Design review of a minibinder against a bacterial winged helix-turn-helix transcriptional regulator

Target sequence: MDENNYINGNGNWTFFSNYAHVLVCLAHKPQPTARQMALQVGITERAVQRILARLIEAGVISVEKAGRRNRYTIHRDRRLRHQLESHRTIGEFIQLIDNEDQAGE

Starting binder sequence: SLEEDLASTRNPLSFDKRLKRAMAKWRDEARAAGKTDQFNFYAAIVKGLGNIVKELENTVDELEEAVKAAQ

Backbone model:
């Protein structure tokens, strides 16, 4: 349990940042492809696919086919899973980050 | 190319600054509510993102100087 709350160096924070960045990208319209997200986040497309798989496993997003492309649905009303963040929803997290971009203008 | 390297550094730098500000807001809310464990959690995230942002800023500075030197 202590490892889950332990962050050192840039490895664990880079993972957190990449996770959050992909999630925020999925909220944009039109929804980007995995390749477009890879360019935005600055990681490989394979790394994006791994993050998407983890988000699906966690029930944060779901996927369906929309023609030749995948379409992802963000489950905004679900609580964040970390026990210290369970008072917050996924939608609140995304909106907070997007509001900071607009407010920083 | 140098321009591609600069763009691939500027994008995550911009996002990590936004994420840090967002987490700092939740940190401050937790502090005001007296929720010490939540405060400590968000404060650690803000500190960690601050280190990442500093590293990315240094990289951007180096790349900008390299672009300038190539002109």
């Amino acid at each position: 349990m202590d490892e889950n709350n332990y962050i050192n160096g840039n490895g664990n924070w880079t993972f957190f940042s990449n996770y959050a960045h992909v999630l925020v990208c999925l909220a944009h319209k039109p929804q980007p492809t995995a390749r477009q997200m890879a360019l935005q986040v600055g990681i490989t497309e394979r790394a994006v696919q791994r993050i998407l798989a983890r988000l699906i496993e966690a029930g944060v997003i779901s996927v369906e086919k929309a023609g030749r492309r995948n379409r992802y649905t963000i489950h905004r009303d679900r609580r964040l899973r970390h026990q210290l963040e369970s008072h917050r929803t996924i939608g609140e997290f995304i909106q907070l980050i997007d509001n900071e971009d607009q407010a920083g203008e | 190319s140098l321009e591609e390297d600069l763009a691939s550094t500027r994008n995550p730098l911009s996002f990590d600054k936004r994420l840090k500000r967002a987490m700092a807001k939740w940190r401050d809310e937790a502090r005001a509510a007296g929720k010490t464990d939540q405060f400590n959690f968000y404060a650690a995230i803000v500190k960690g993102l601050g280190n990442i942002v500093k590293e990315l800023e240094n990289t951007v500075d180096e790349l900008e100087e390299a672009v300038k030197a190539a002109q």

All structures and changes in binding described here were computed predictions for each variant, not measurements.

Round 1 made R18P/I45M in the starting binder. R18, in helix 1, formed a salt bridge with target D101, and I45, in helix 2, lay against target W13 and F16. The variant looked like a far worse binder in the prediction. It had no reliable bound structure. Proline probably disrupted the helix besides removing the charge, though M45 may have contributed.

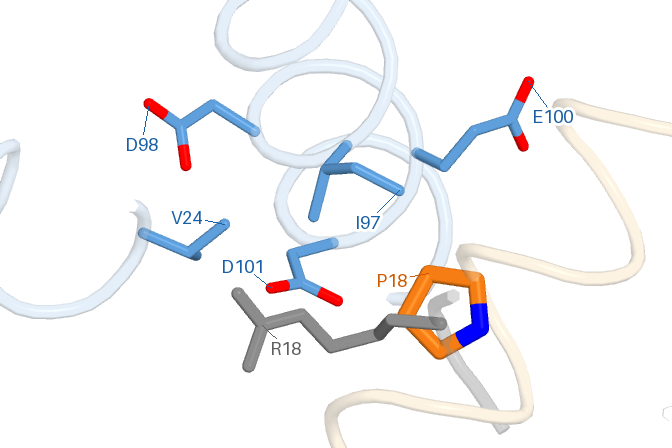
R18P near target I97, D98 and D101, with the old side chain gray, the new one orange and target residues blue. Dashes in these pictures mark polar contacts in a single prediction; the discussion ignores those that don't recur across predictions.

Round 2 tried W26L/Y42L. W26, in helix 1, rested against target L80, R88, E92, F93 and L96, while Y42, in helix 2, touched target E85. With these substitutions, the binder was predicted to bind far worse than the starting design. Its placement became uncertain, plausibly because leucines could not cover the surface the aromatic rings had.

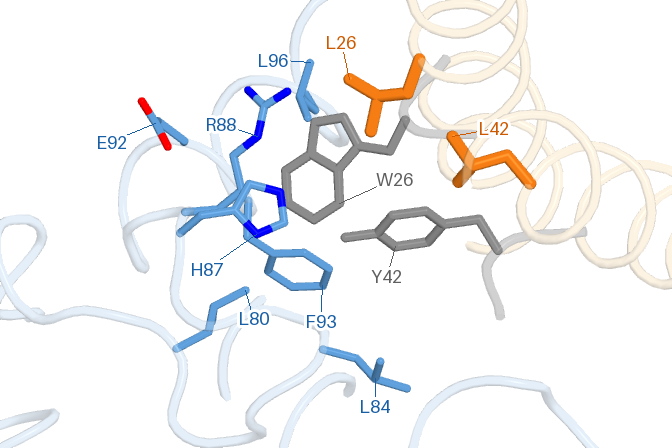
W26L/Y42L among target L80, R88, E92, F93 and L96.

Round 3 made P12R in helix 1, where the proline only grazed target H21, Q40 and V41. The modelled grip was tighter than the starting design's. R12 settled against target V41, and binder N11 gained a hydrogen bond to the backbone of target Q40. The longer side chain and freer backbone may both have helped. This became the running best.

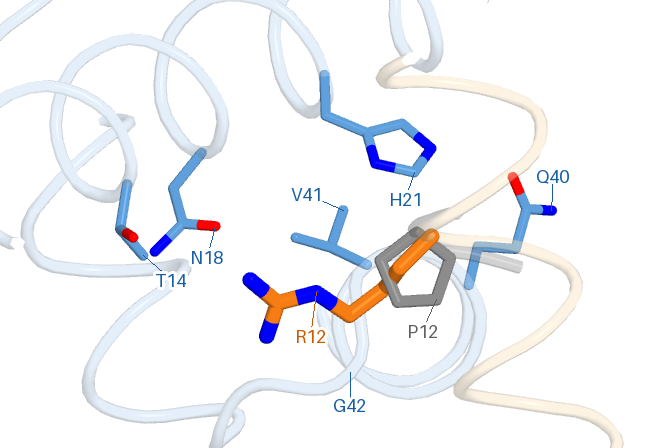
P12R near target N18, H21, Q40 and V41.

Round 4 tested W26Y, replacing the tryptophan that spanned target L80, R88, E92, F93 and L96. The binder bearing it was predicted to underperform the running best. Tyrosine kept only R88 and L96, and new contacts elsewhere did not compensate. This broad, partly hydrophobic patch appeared to need the larger ring system.

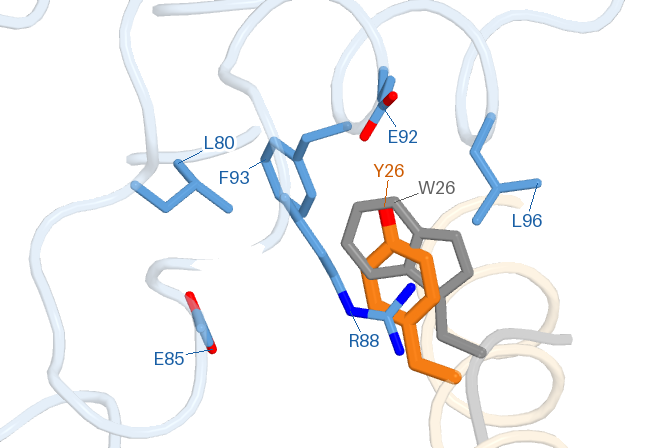
W26Y against target L80, R88, F93 and L96.

Round 5 combined A22E/Q38F. A22, in helix 1, sat against target L96 and I97, and Q38, in helix 2, against target H87. Predicted affinity fell steeply. No dependable complex emerged. A carboxylate forced against hydrophobic side chains was a plausible cause, but the phenylalanine could also have been responsible.

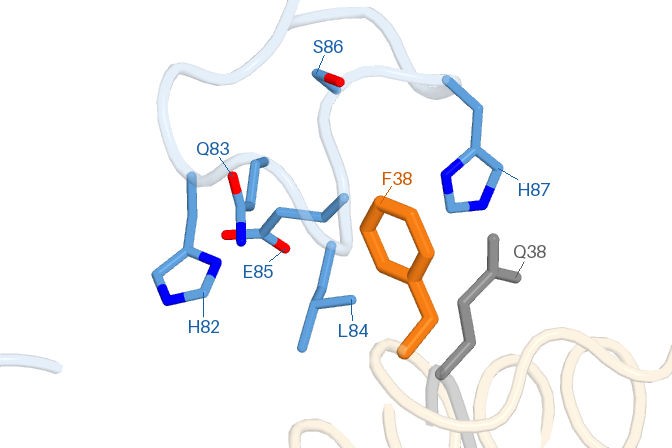
Q38F near target L84, E85 and H87, with the variant laid onto the earlier design's pose.

Round 6 made S14A/F15Y in helix 1. S14 had no consistent target contact, whereas F15 nestled among target A20, H21, V24 and I97. The modelled variant looked much worse than the running best. A14 stayed off the target. Y15 hydrogen-bonded to the backbone of target A20 and H21 but lost V24 and I97. The hydroxyl probably displaced the ring from its hydrophobic seat, although F15Y was not tested alone.

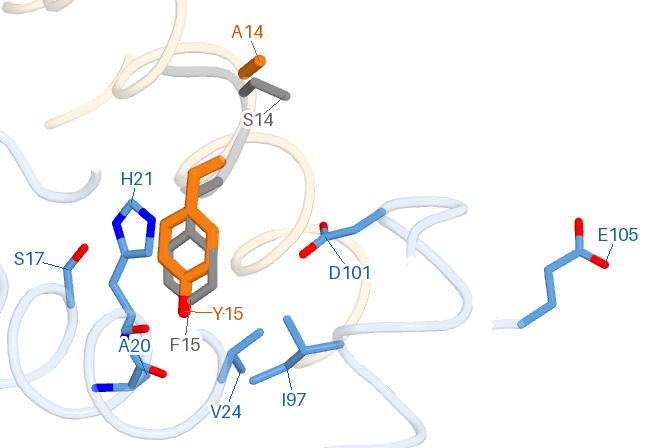
F15Y and S14A, with target A20, H21, V24 and I97.

Round 7 paired A22G/F41Y. A22 touched target L96 and I97, and F41, in helix 2, lay along target H82, L84 and E85. With both changed, the binder was expected to bind better. Y41 kept the ring's contacts and added a hydrogen bond to target E85, while G22 only brushed target L96 and binder R21 stopped packing against target E100. The hydroxyl, here beside a polar partner, seemed the likelier benefit, but neither substitution was isolated. Both joined the running best.

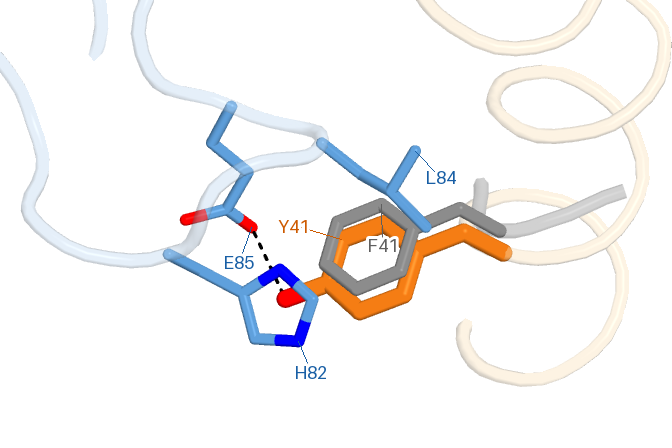
F41Y beside target H82, L84 and E85.

Round 8 tried Q38Y, where the glutamine now made only slight contact with target L84 and H87. The computed grip was looser than the running best's. Y38 leaned on both residues, but binder Y42 gave up its packing against target E85 and hydrogen-bonded to the backbone of L84. The added ring may have unsettled its neighbor.

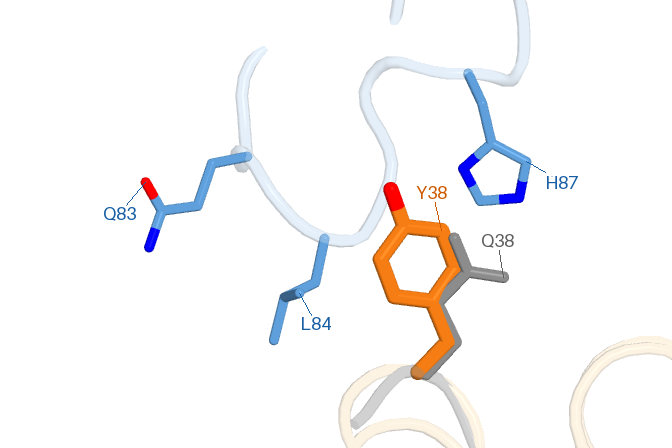
Q38Y near target Q83, L84 and H87.

Round 9 made R12W/D37F. In the running best, R12 hydrogen-bonded to target N18 and the backbone of V41, and D37, in helix 2, skimmed target L84. The binder bearing this pair fell far behind in predicted binding. It could not be placed with confidence. Tryptophan was unlikely to reproduce arginine's hydrogen bonding, and removing the aspartate may have added to the cost.

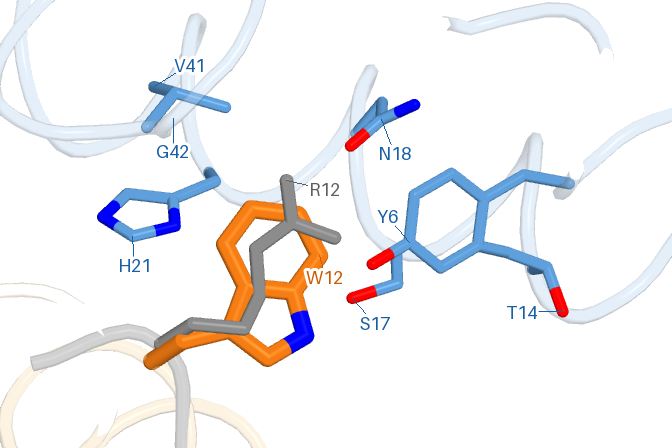
R12W near target N18, H21 and V41.

Round 10 introduced D16N/Q38E. D16, in helix 1, hydrogen-bonded to target S17, and Q38 lightly touched target L84 and H87. Predicted affinity increased. N16 retained the bond to S17, while E38 formed a hydrogen bond with target H87 and a salt bridge with R88. Binder L49 also reached target F16. The charge pairing offered a reasonable explanation, though the credit could not be divided. Both substitutions were carried forward.

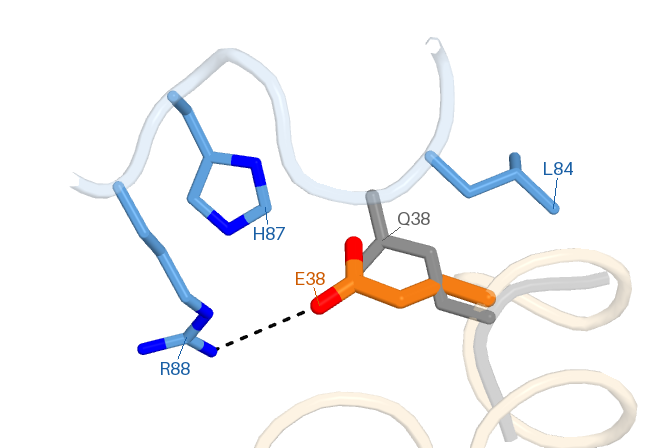
Q38E beside target L84, H87 and R88.

Round 11 tested G48V in helix 2, where the glycine just touched target W13. The variant looked like a worse binder than the running best in the model. V48 packed against W13, but binder I45 and L49 lost target F16, and binder L19 lost target A20. The branched side chain probably propped the surfaces apart.

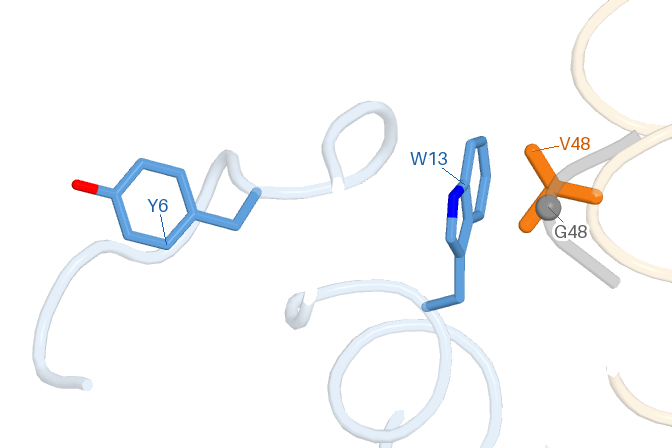
G48V near target Y6 and W13.

Round 12 made E29Q/E38W. E29, in helix 1, and E38 both formed salt bridges with target R88, and E38 also hydrogen-bonded to target H87. With these replaced, binding was predicted to be worse. Q29 still hydrogen-bonded to R88, and W38 lay against target L84 and H87, but the salt bridges were gone. Neutral contacts seemed a poor exchange for charge pairing here.

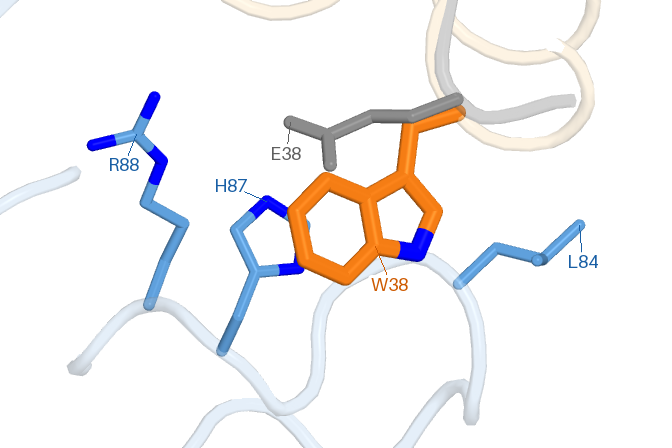
E38W beside target L84, H87 and R88.

Round 13 combined Y41T/I52K in helix 2. Y41 covered target H82, L84 and E85 and hydrogen-bonded to E85, while I52 rested on target W13. The predicted hold on the target loosened. T41 reached only L84, K52 left W13 and barely met target T14, and binder E38 lost its salt bridge to target R88. Either the shorter threonine or the charged lysine could have explained the decline.

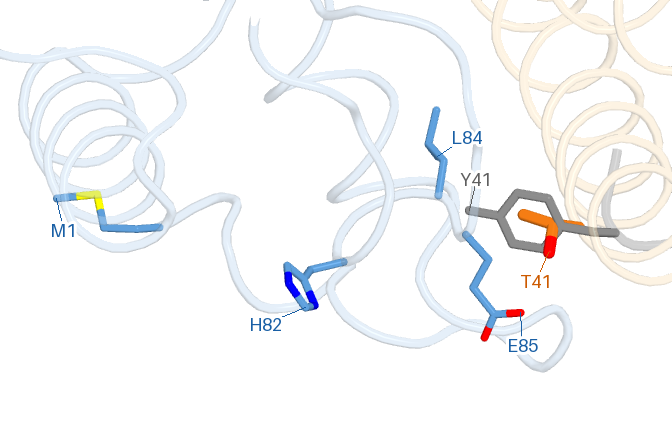
Y41T near target H82, L84 and E85.

Round 14 tried F15M, replacing the ring seated among target A20, H21, V24 and I97. This binder underperformed the running best in the prediction. Methionine kept the other contacts but lost V24, as tyrosine had. The site appeared to need phenylalanine's shape as well as its hydrophobicity.

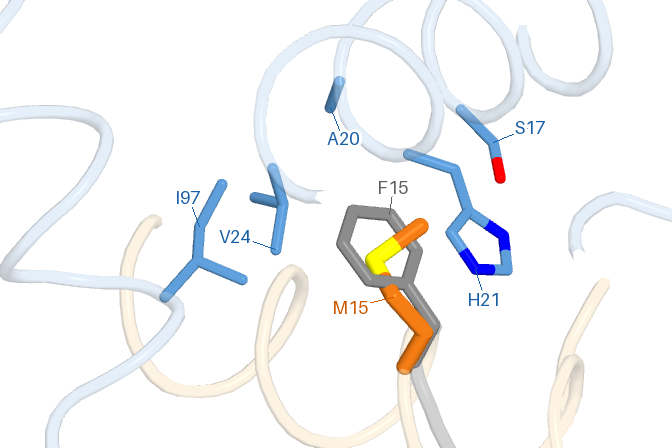
F15M among target A20, H21, V24 and I97.

Round 15 made I52M, changing the isoleucine that lay against target W13. Predicted affinity stayed about the same. M52 kept W13 and extended to target T14 and S17, and binder Y42 gained a hydrogen bond to target E85. The position seemed to accept another hydrophobic side chain without rewarding extra reach. I52 was retained.

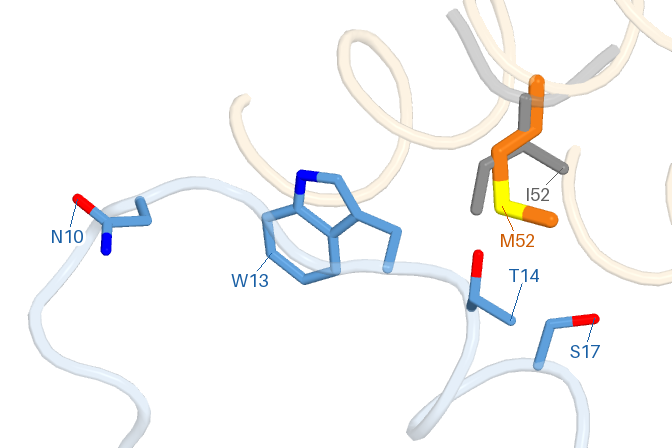
I52M near target W13, T14 and S17.

Round 16 paired L19M/R21M in helix 1. L19 fitted among target F16, S17, A20, F93 and I97, while R21 no longer held a regular target contact. The modelled variant looked worse than the running best. M19 lost S17 and F93, and M21 touched target Q102. Binder N11 and L49 also lost their contacts with target Q40 and F16, respectively. A poorer fit at position 19 seemed likely, but was not tested separately.

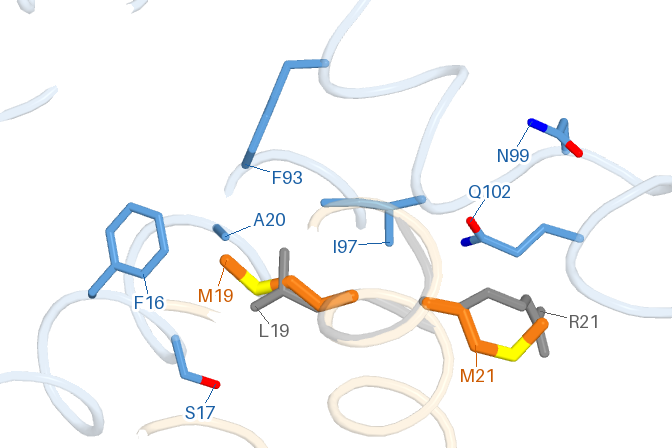
L19M/R21M with target F16, A20, F93, I97 and Q102.

Round 17 tested D37T, at the aspartate that only skimmed target L84. With this substitution, the binder was expected to bind worse. T37 made no lasting target contact, binder E38 lost its salt bridge to target R88, and binder Y41 lost target H82 and its hydrogen bond to E85. The aspartate may have helped position these neighbors, since its own contact did not explain the result.

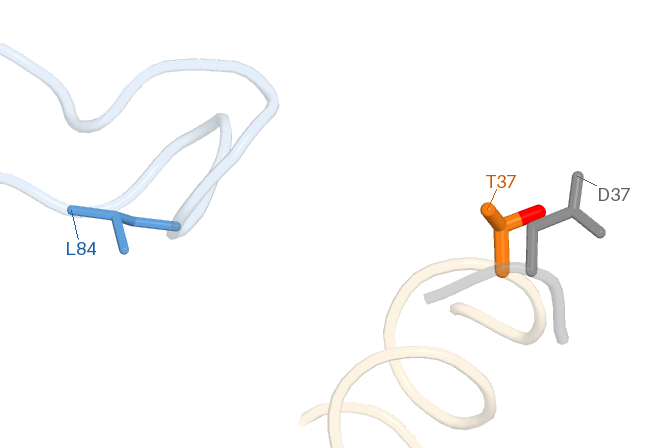
D37T beside target L84.

The best design was the one from round 10, carrying P12R/D16N/A22G/Q38E/F41Y, and it was predicted to bind far better than the starting design.

Final binder sequence: SLEEDLASTRNRLSFNKRLKRGMAKWRDEARAAGKTDEFNYYAAIVKGLGNIVKELENTVDELEEAVKAAQ

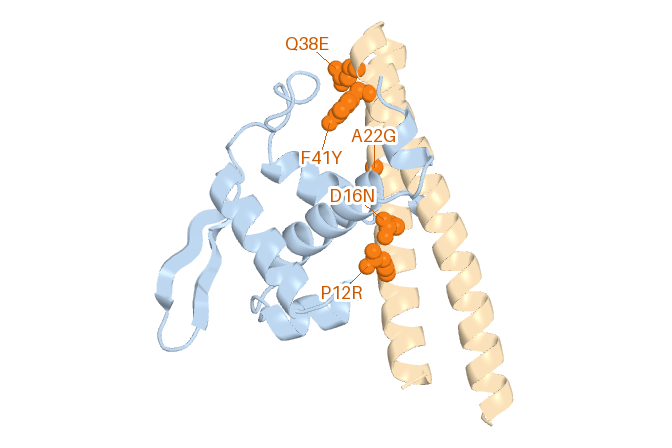
The whole final complex, with the target pale blue, the binder pale orange and the side chains that differ from the start as orange spheres.

Against this target, the predictions favored a closely fitted hydrophobic center. On binder helix 1, that meant phenylalanine at 15 against target A20, H21, V24 and I97, leucine at 19 between target F16 and F93, and tryptophan at 26 across target L80, F93 and L96. On helix 2, binder I45, L49 and I52 covered target W13 and F16, with methionine tolerated at 52 and glycine preferred to valine at 48.

Around that center, the predictions favored matched polar groups: arginine at binder position 12 toward target N18 and V41, a hydrogen-bonding side chain at 16 for target S17, glutamates at 29 and 38 for target R88, tyrosine at 41 for target E85, and aspartate at 37. The preferences at 16, 29, 38 and 41 rested largely on paired substitutions. Smaller side chains at 26, replacements for F15 and aromatics at 38 were disfavored, as were the pairs that put proline at 18, glutamate at 22 or lysine at 52. Added contact often brought no predicted gain when it came at the expense of neighboring interactions.